The target is a SWIM-type domain-containing protein, possibly a single domain of it, and the binder is a 71-residue helical minibinder. All structures and outcomes here are model predictions, so experiments might tell a different story.

Target sequence: MGLKDYTDTKNGPQLAVLKHAVIGDRIGEVKIEKGFLKFKGTMTDKHTKEVHHCTMAGCDCEDYKKNKLPCVHMYKLALEYGMYKDIQKRGFAGKLAGLSDEAFAYFESAMYGGYYDKERDIEDGSWEKITQKIKSELSREGLLEFHRGYFVFTNHVQNEIIGYILATFSDPRSIERRKNQ

Starting binder: MKKSERRLVRKLADEVIEELADVPADDFLDQRNKAIDLVIERAEKRGVTVPRMIGIQLVNAAIYTYVRNNY

The two are predicted to dock like this:
């Protein structure tokens, strides 16, 4: 199971499971395991009274074992890491969805490639092709700060980097690009 | 920074993130700072001075790559 299974929120049954995770009507105590990039937790299911061990890759609950798609526990874990905030409030995925395709591609390139400067941009051509329109989009949304000869992620993005990584990777435009690689 | 130096530092960032990914941490930003410090330290041992701003960006990119590859 991969991150694409979390992004199929237009699938009616999976959207319903996500909505239950947002409401929290099935989820009792949640303990997120402290670790740099562990993305693990334990959760009590209010209906079964069972405690489930959950990762972003799977869960030990019967729903996941049977269906091999994200369960309510996995969606709750993803919510704790900042995914799907656009369903509750305009969040990370909402900001990205509002970008033009060109601005999104640039933001994703920054997430994948890291620092951009004149020497790198000459090599792959990306800096000199960025338009003022794209810069304005990315700045207005609080995503990048543009300086002479380079850019950086804003403090907001850096403080929420896991949420932005997950939102970027789950964007349909990113999924389509990866299929064509 | 030279193209070859940036490639070396990015490789170091990828390695550091792989080493630290499962290490317990109380605070994400503190652990990311430790990752950045380690990348800069290893790069200096290789004769490459890394401005901290560049180190931050390359570590963020390494985190992105780790998440993409493991989730």
């Amino acid at each position: 199971m991969g991150l694409k299974d979390y992004t199929d929120t237009k699938n009616g049954p999976q959207l319903a499971v996500l909505k239950h995770a947002v409401i929290g009507d099935r989820i009792g105590e949640v303990k997120i395991e402290k670790g740099f990039l562990k993305f693990k937790g334990t959760m009590t299911d209010k209906h079964t009274k069972e405690v489930h061990h959950c990762t972003m890759a799977g869960c030990d609950c019967e729903d996941y074992k049977k269906n091999k798609l994200p369960c309510v526990h996995m969606y709750k874990l993803a919510l704790e890491y900042g995914m799907y905030k656009d369903i509750q409030k305009r969040g990370f995925a909402g900001k990205l969805a509002g970008l033009s395709d060109e601005a999104f591609a640039y933001f994703e390139s920054a997430m994948y490639g890291g620092y951009y400067d004149k020497e790198r941009d000459i090599e792959d051509g990306s800096w000199e092709k960025i338009t003022q329109k794209i810069k304005s989009e990315l700045s207005r949304e609080g995503l990048l700060e543009f300086h002479r000869g380079y850019f950086v992620f804003t403090n907001h993005v850096q403080n929420e980097i896991i949420g932005y990584i997950l939102a970027t990777f789950s964007d349909p435009r990113s999924i389509e690009r990866r299929k064509n690689q | 920074m030279k193209k070859s130096e940036r490639r070396l530092v990015r490789k170091l960032a990828d390695e550091v993130i792989e080493e630290l990914a499962d290490v317990p941490a109380d605070d994400f930003l503190d652990q990311r700072n430790k990752a950045i410090d380690l990348v800069i330290e290893r790069a200096e041992k290789r004769g490459v001075t890394v401005p901290r701003m560049i180190g931050i960006q390359l570590v963020n990119a390494a985190i992105y790559t780790y998440v993409r590859n493991n989730y």

The site spans the target's K34–F39 loop, a stretch around Y112–Y115 and the helix carrying I161, I165 and F169. The starting binder is the first running best.

## Candidate 1

Binder A21 hydrogen-bonds backbone to backbone with target L37, M53 grazes target V152, and R68 rests on target F169. What does A21R+M53T+R68P do?

Result: It underperforms badly in silico, with no reliable bound arrangement. Proline may disrupt helix 3, but the three effects cannot be separated.

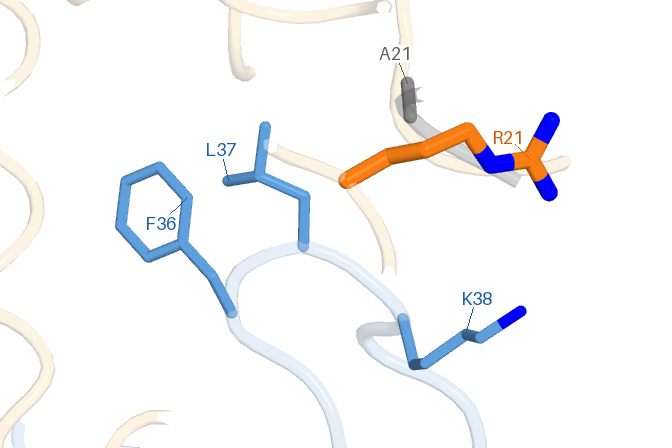
A21R near target F36, L37 and K38, with the old side chain gray, the new one orange and target residues blue. These views use one predicted model apiece and draw its polar contacts as dashes; the text follows the consensus of the predictions, so the two can differ.

## Candidate 2

Binder A25, F28 and Q31 all touch target F36, and F28 also meets target I161. How does A25V+F28H+Q31M fare?

Result: Computed binding rises sharply, making this the running best. All three still touch F36. V25 adds a backbone hydrogen bond with target K34, while H28 bonds to the F36 backbone and reaches target Y81. A firmer hold on this loop probably helps, though no single substitution can be credited.

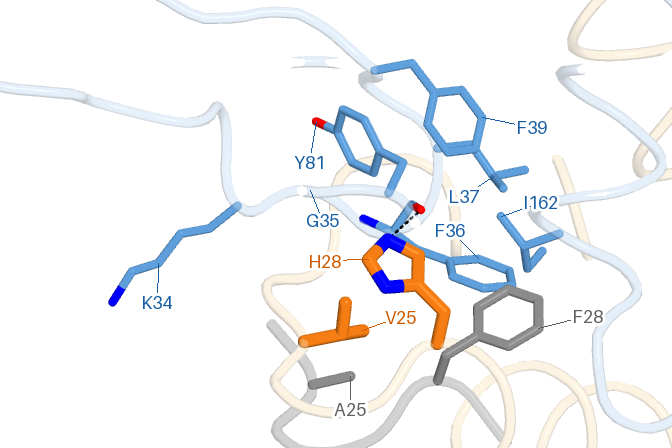
F28H and A25V near target K34–L37 and Y81.

## Candidate 3

Binder Y64 hydrogen-bonds to target E108 and S174 and nestles among M111, Y112, I165, T168 and F169. Can Y64R take over that role?

Result: The modelled interface deteriorates greatly, and the binder shifts. R64 touches target M111, F153 and I165 but loses both hydrogen bonds. A flexible, charged chain seems a poor replacement for a ring in this largely hydrophobic pocket.

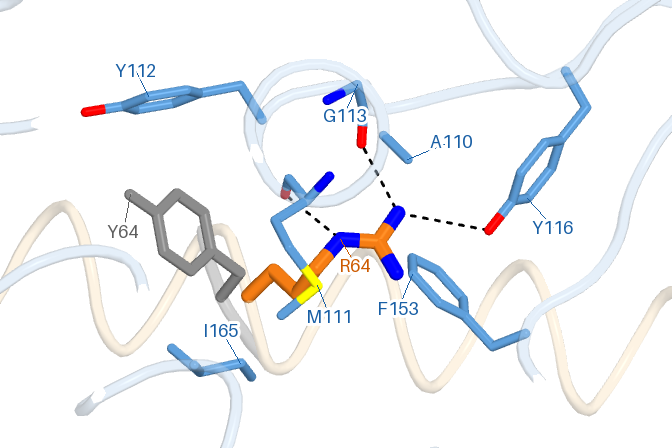
Y64R near target M111, Y112, F153 and I165.

## Candidate 4

Binder V25 lies against target F36 and shares a backbone hydrogen bond with target K34. What follows from V25P?

Result: Computed binding goes down. P25 touches target G35 and F36, but the K34 bond disappears, probably because proline has no backbone NH to donate.

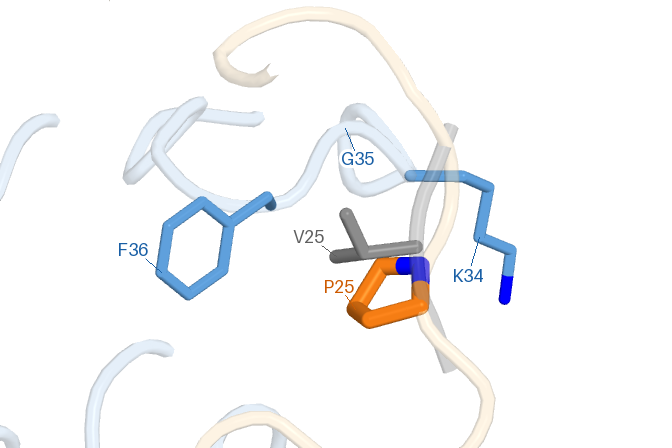
V25P beside target K34, G35 and F36.

## Candidate 5

Binder I36, in helix 2, makes no lasting contact with the target. Does I36V matter?

Result: It outperforms the running best in silico and replaces it. V36 also stays clear of the target, but binder R32 now meets target I161, and binder Q57 touches target V152 and bonds to the F153 backbone. The smaller side chain may let the helices settle differently.

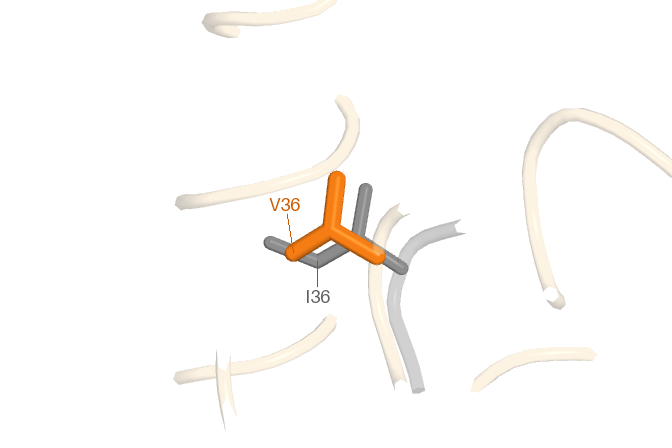
I36V, with no target residue close enough to draw.

## Candidate 6

In the binder's loop, P24 brushes target K34 and G35, V25 holds K34 and F36, and D26 has no regular partner. What comes of P24L+V25R+D26I?

Result: Computed binding falls steeply. L24 touches K34, I26 stays free, and R25 keeps the backbone bond but leaves F36. Binder R32 also loses target I161. Weaker cover of F36 or a looser loop could be responsible.

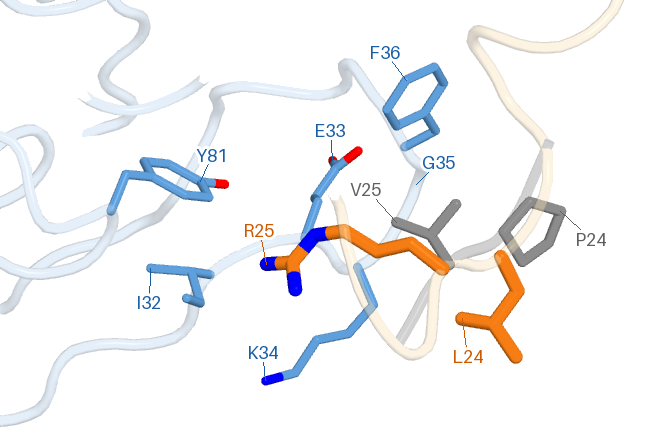
V25R and P24L near target K34, G35 and F36.

## Candidate 7

Binder A61 sits just within reach of target M111–G114. How does the longer side chain of A61E fit?

Result: The modelled interface deteriorates. E61 contacts target Y112–G114 and bonds to the G114 backbone, while binder Q57 loses its bond to target F153. Confining a charge in this narrow space may cost more than the new contacts repay.

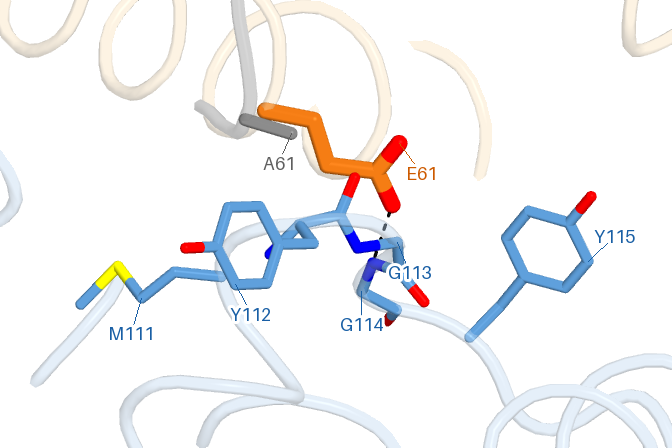
A61E beside target M111–Y115.

## Candidate 8

Binder I17, in helix 1, only skims target F36 and L37. What does I17F change?

Result: This candidate underperforms in silico. F17 presses against both residues, but binder A21 loses its backbone hydrogen bonds to them. The ring probably wedges the two backbones apart.

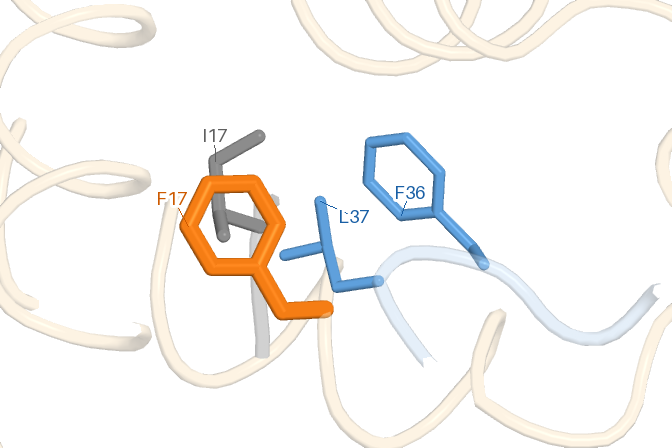
I17F next to target F36 and L37.

## Candidate 9

Binder R10 bonds to the backbone of target Y112, D22 forms a salt bridge with target K38, and M31 touches target F36. How does R10M+D22L+M31F compare?

Result: Computed binding drops heavily, and no dependable complex emerges. Removing two polar anchors is a plausible cause, though the bulkier F31 may contribute.

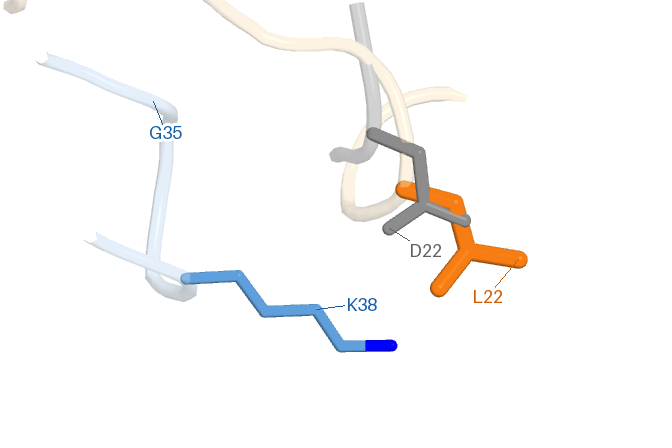
D22L near target G35 and K38.

## Candidate 10

Binder E44 has no persistent target partner, M53 leans on target V152, and I56 grazes target Q158. What happens with E44K+M53D+I56L?

Result: The modelled interface improves, and this becomes the running best. K44 and D53 have no lasting target contacts, L56 still grazes Q158, and binder Q57 gives up V152 and its bond to target F153. The contacts do not explain the gain.

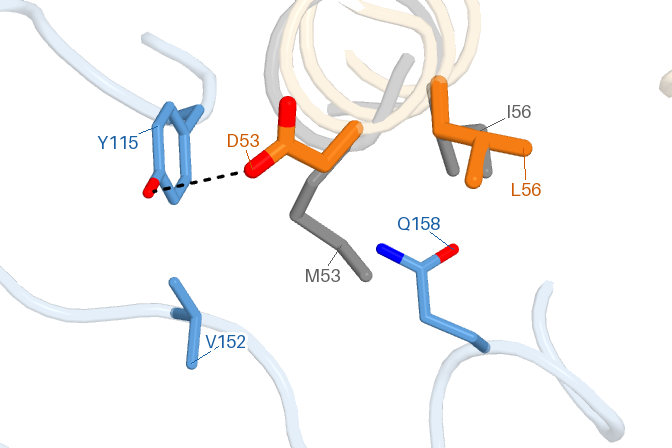
M53D and I56L near target Y115, V152 and Q158.

## Candidate 11

Binder L29 rests against target N159. Does L29F suit that spot?

Result: It underperforms by a wide margin in silico. F29 reaches target E160 as well, but binder H28 loses target I162, R32 its bond to target Q158, and Q57 its contact with target G114. The ring may displace helix 2 from this polar patch.

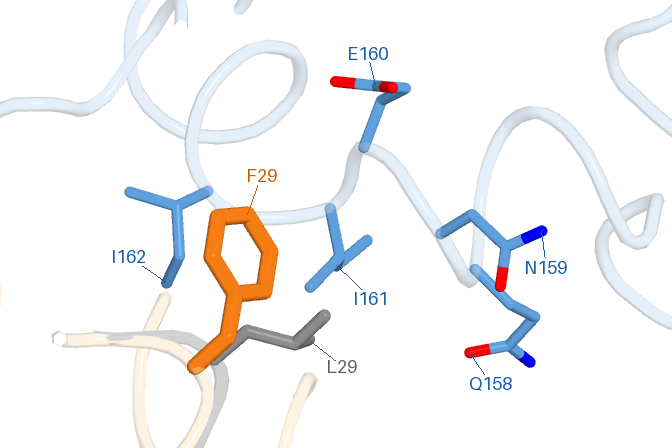
L29F beside target Q158–I162.

## Candidate 12

Binder L29 meets target N159, M31 meets target F36, and Q57 lies against target G114, Y115 and F153. What is the effect of L29S+M31Q+Q57Y?

Result: Computed binding goes far down. S29 bonds to the N159 backbone and Q31 stays on F36, while Y57 keeps G114 but trades Y115 and F153 for target I122. Binder Y64 loses target M111, and Y71 loses target F169. Helix 3 may be seated less well, though the blame cannot be assigned to one substitution.

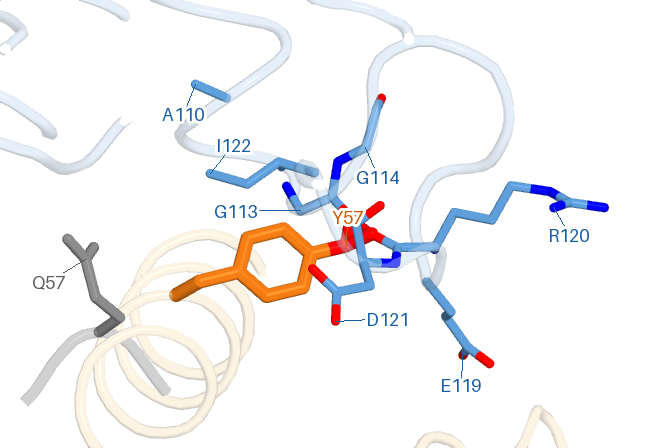
Q57Y near target G114 and I122.

## Candidate 13

Binder I63 sits among target F36, L37 and I165. How does this hydrophobic cluster respond to I63Y?

Result: The modelled interface deteriorates severely, leaving no trustworthy placement of the binder. Tyrosine is probably too large for the space, and its hydroxyl may lack a partner.

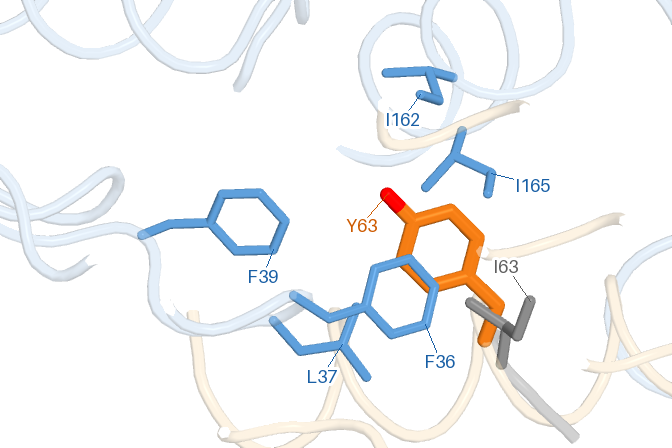
I63Y among target F36, L37, F39, I162 and I165.

## Candidate 14

Binder M31 lies against the ring of target F36. What does M31R do on its own?

Result: Computed binding declines sharply. R31 still touches F36, while binder Q57 loses target F153, R68 leaves target R178, and R6 approaches the like-charged target R120. Charge may be unwelcome beside F36, but the local contacts do not account for so large a drop.

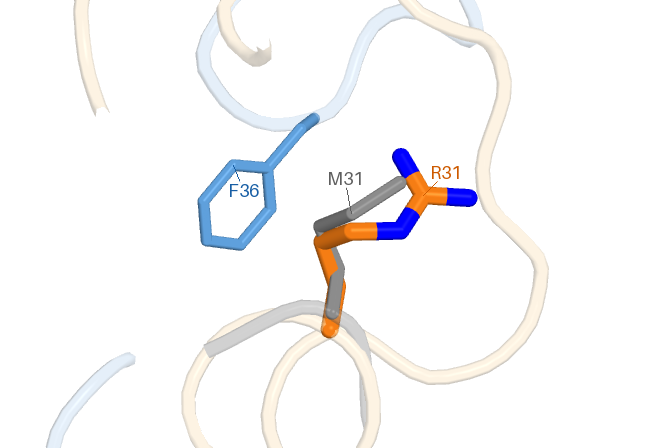
M31R beside target F36.

## Candidate 15

Binder R6 touches target D117, P24 brushes target K34 and G35, and M31 covers target F36. Where does R6L+P24Q+M31V lead?

Result: It strongly underperforms in silico. Q24 meets K34 and V31 stays on F36, but L6 disengages. Binder Q57 loses target G114, and R68 its bond to target Q181. Removing a positive charge near D117 may matter, as may either other substitution.

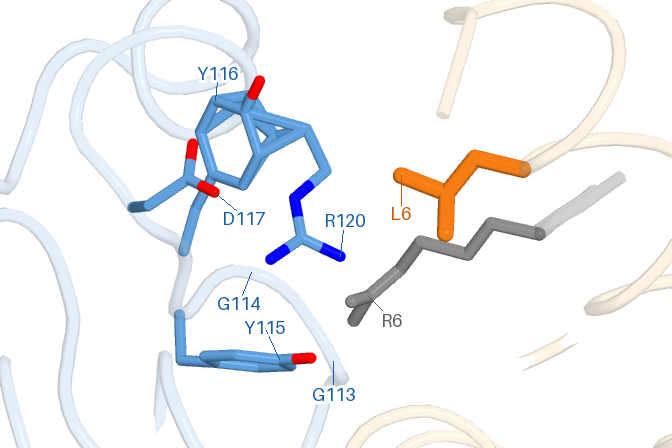
R6L near target Y115, D117 and R120.

## What the predictions favor

The overall best is candidate 10, which carries A25V+F28H+Q31M+I36V+E44K+M53D+I56L and far outperforms the starting binder in silico, with a confidently predicted interface.

Final binder: MKKSERRLVRKLADEVIEELADVPVDDHLDMRNKAVDLVIERAKKRGVTVPRDIGLQLVNAAIYTYVRNNY

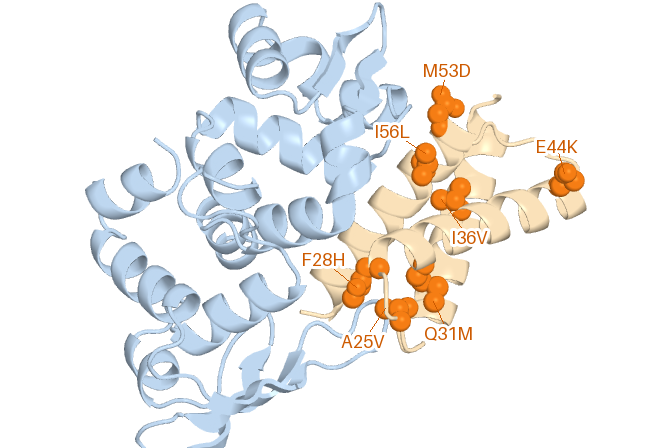
The final complex, with the target pale blue, the binder pale orange and side chains that differ from the start as orange spheres.

Along the target's K34–L37 loop, the predictions favor backbone pairing through binder A21, V23 and V25, with V25, H28 and M31 gathered around target F36. Against the target's hydrophobic face, they favor a compact aliphatic residue at binder position 63 and tyrosine at 64, whose ring fills the pocket while its hydroxyl bonds to target E108. Binder V67 and Y71 extend that surface over target F39 and F169.

Polar contacts surround this core: binder R10 with the backbone of target Y112, D22 with target K38, and R32 and N60 with target Q158. Their individual worth remains untested.

The predictions argue against proline at binder position 25, aromatic rings at 17, 29 and 63, arginine at 31 and 64, and glutamate at 61. They favor side chains that fit without displacing their neighbors, and they leave room for gains from conservative changes away from the interface, such as I36V.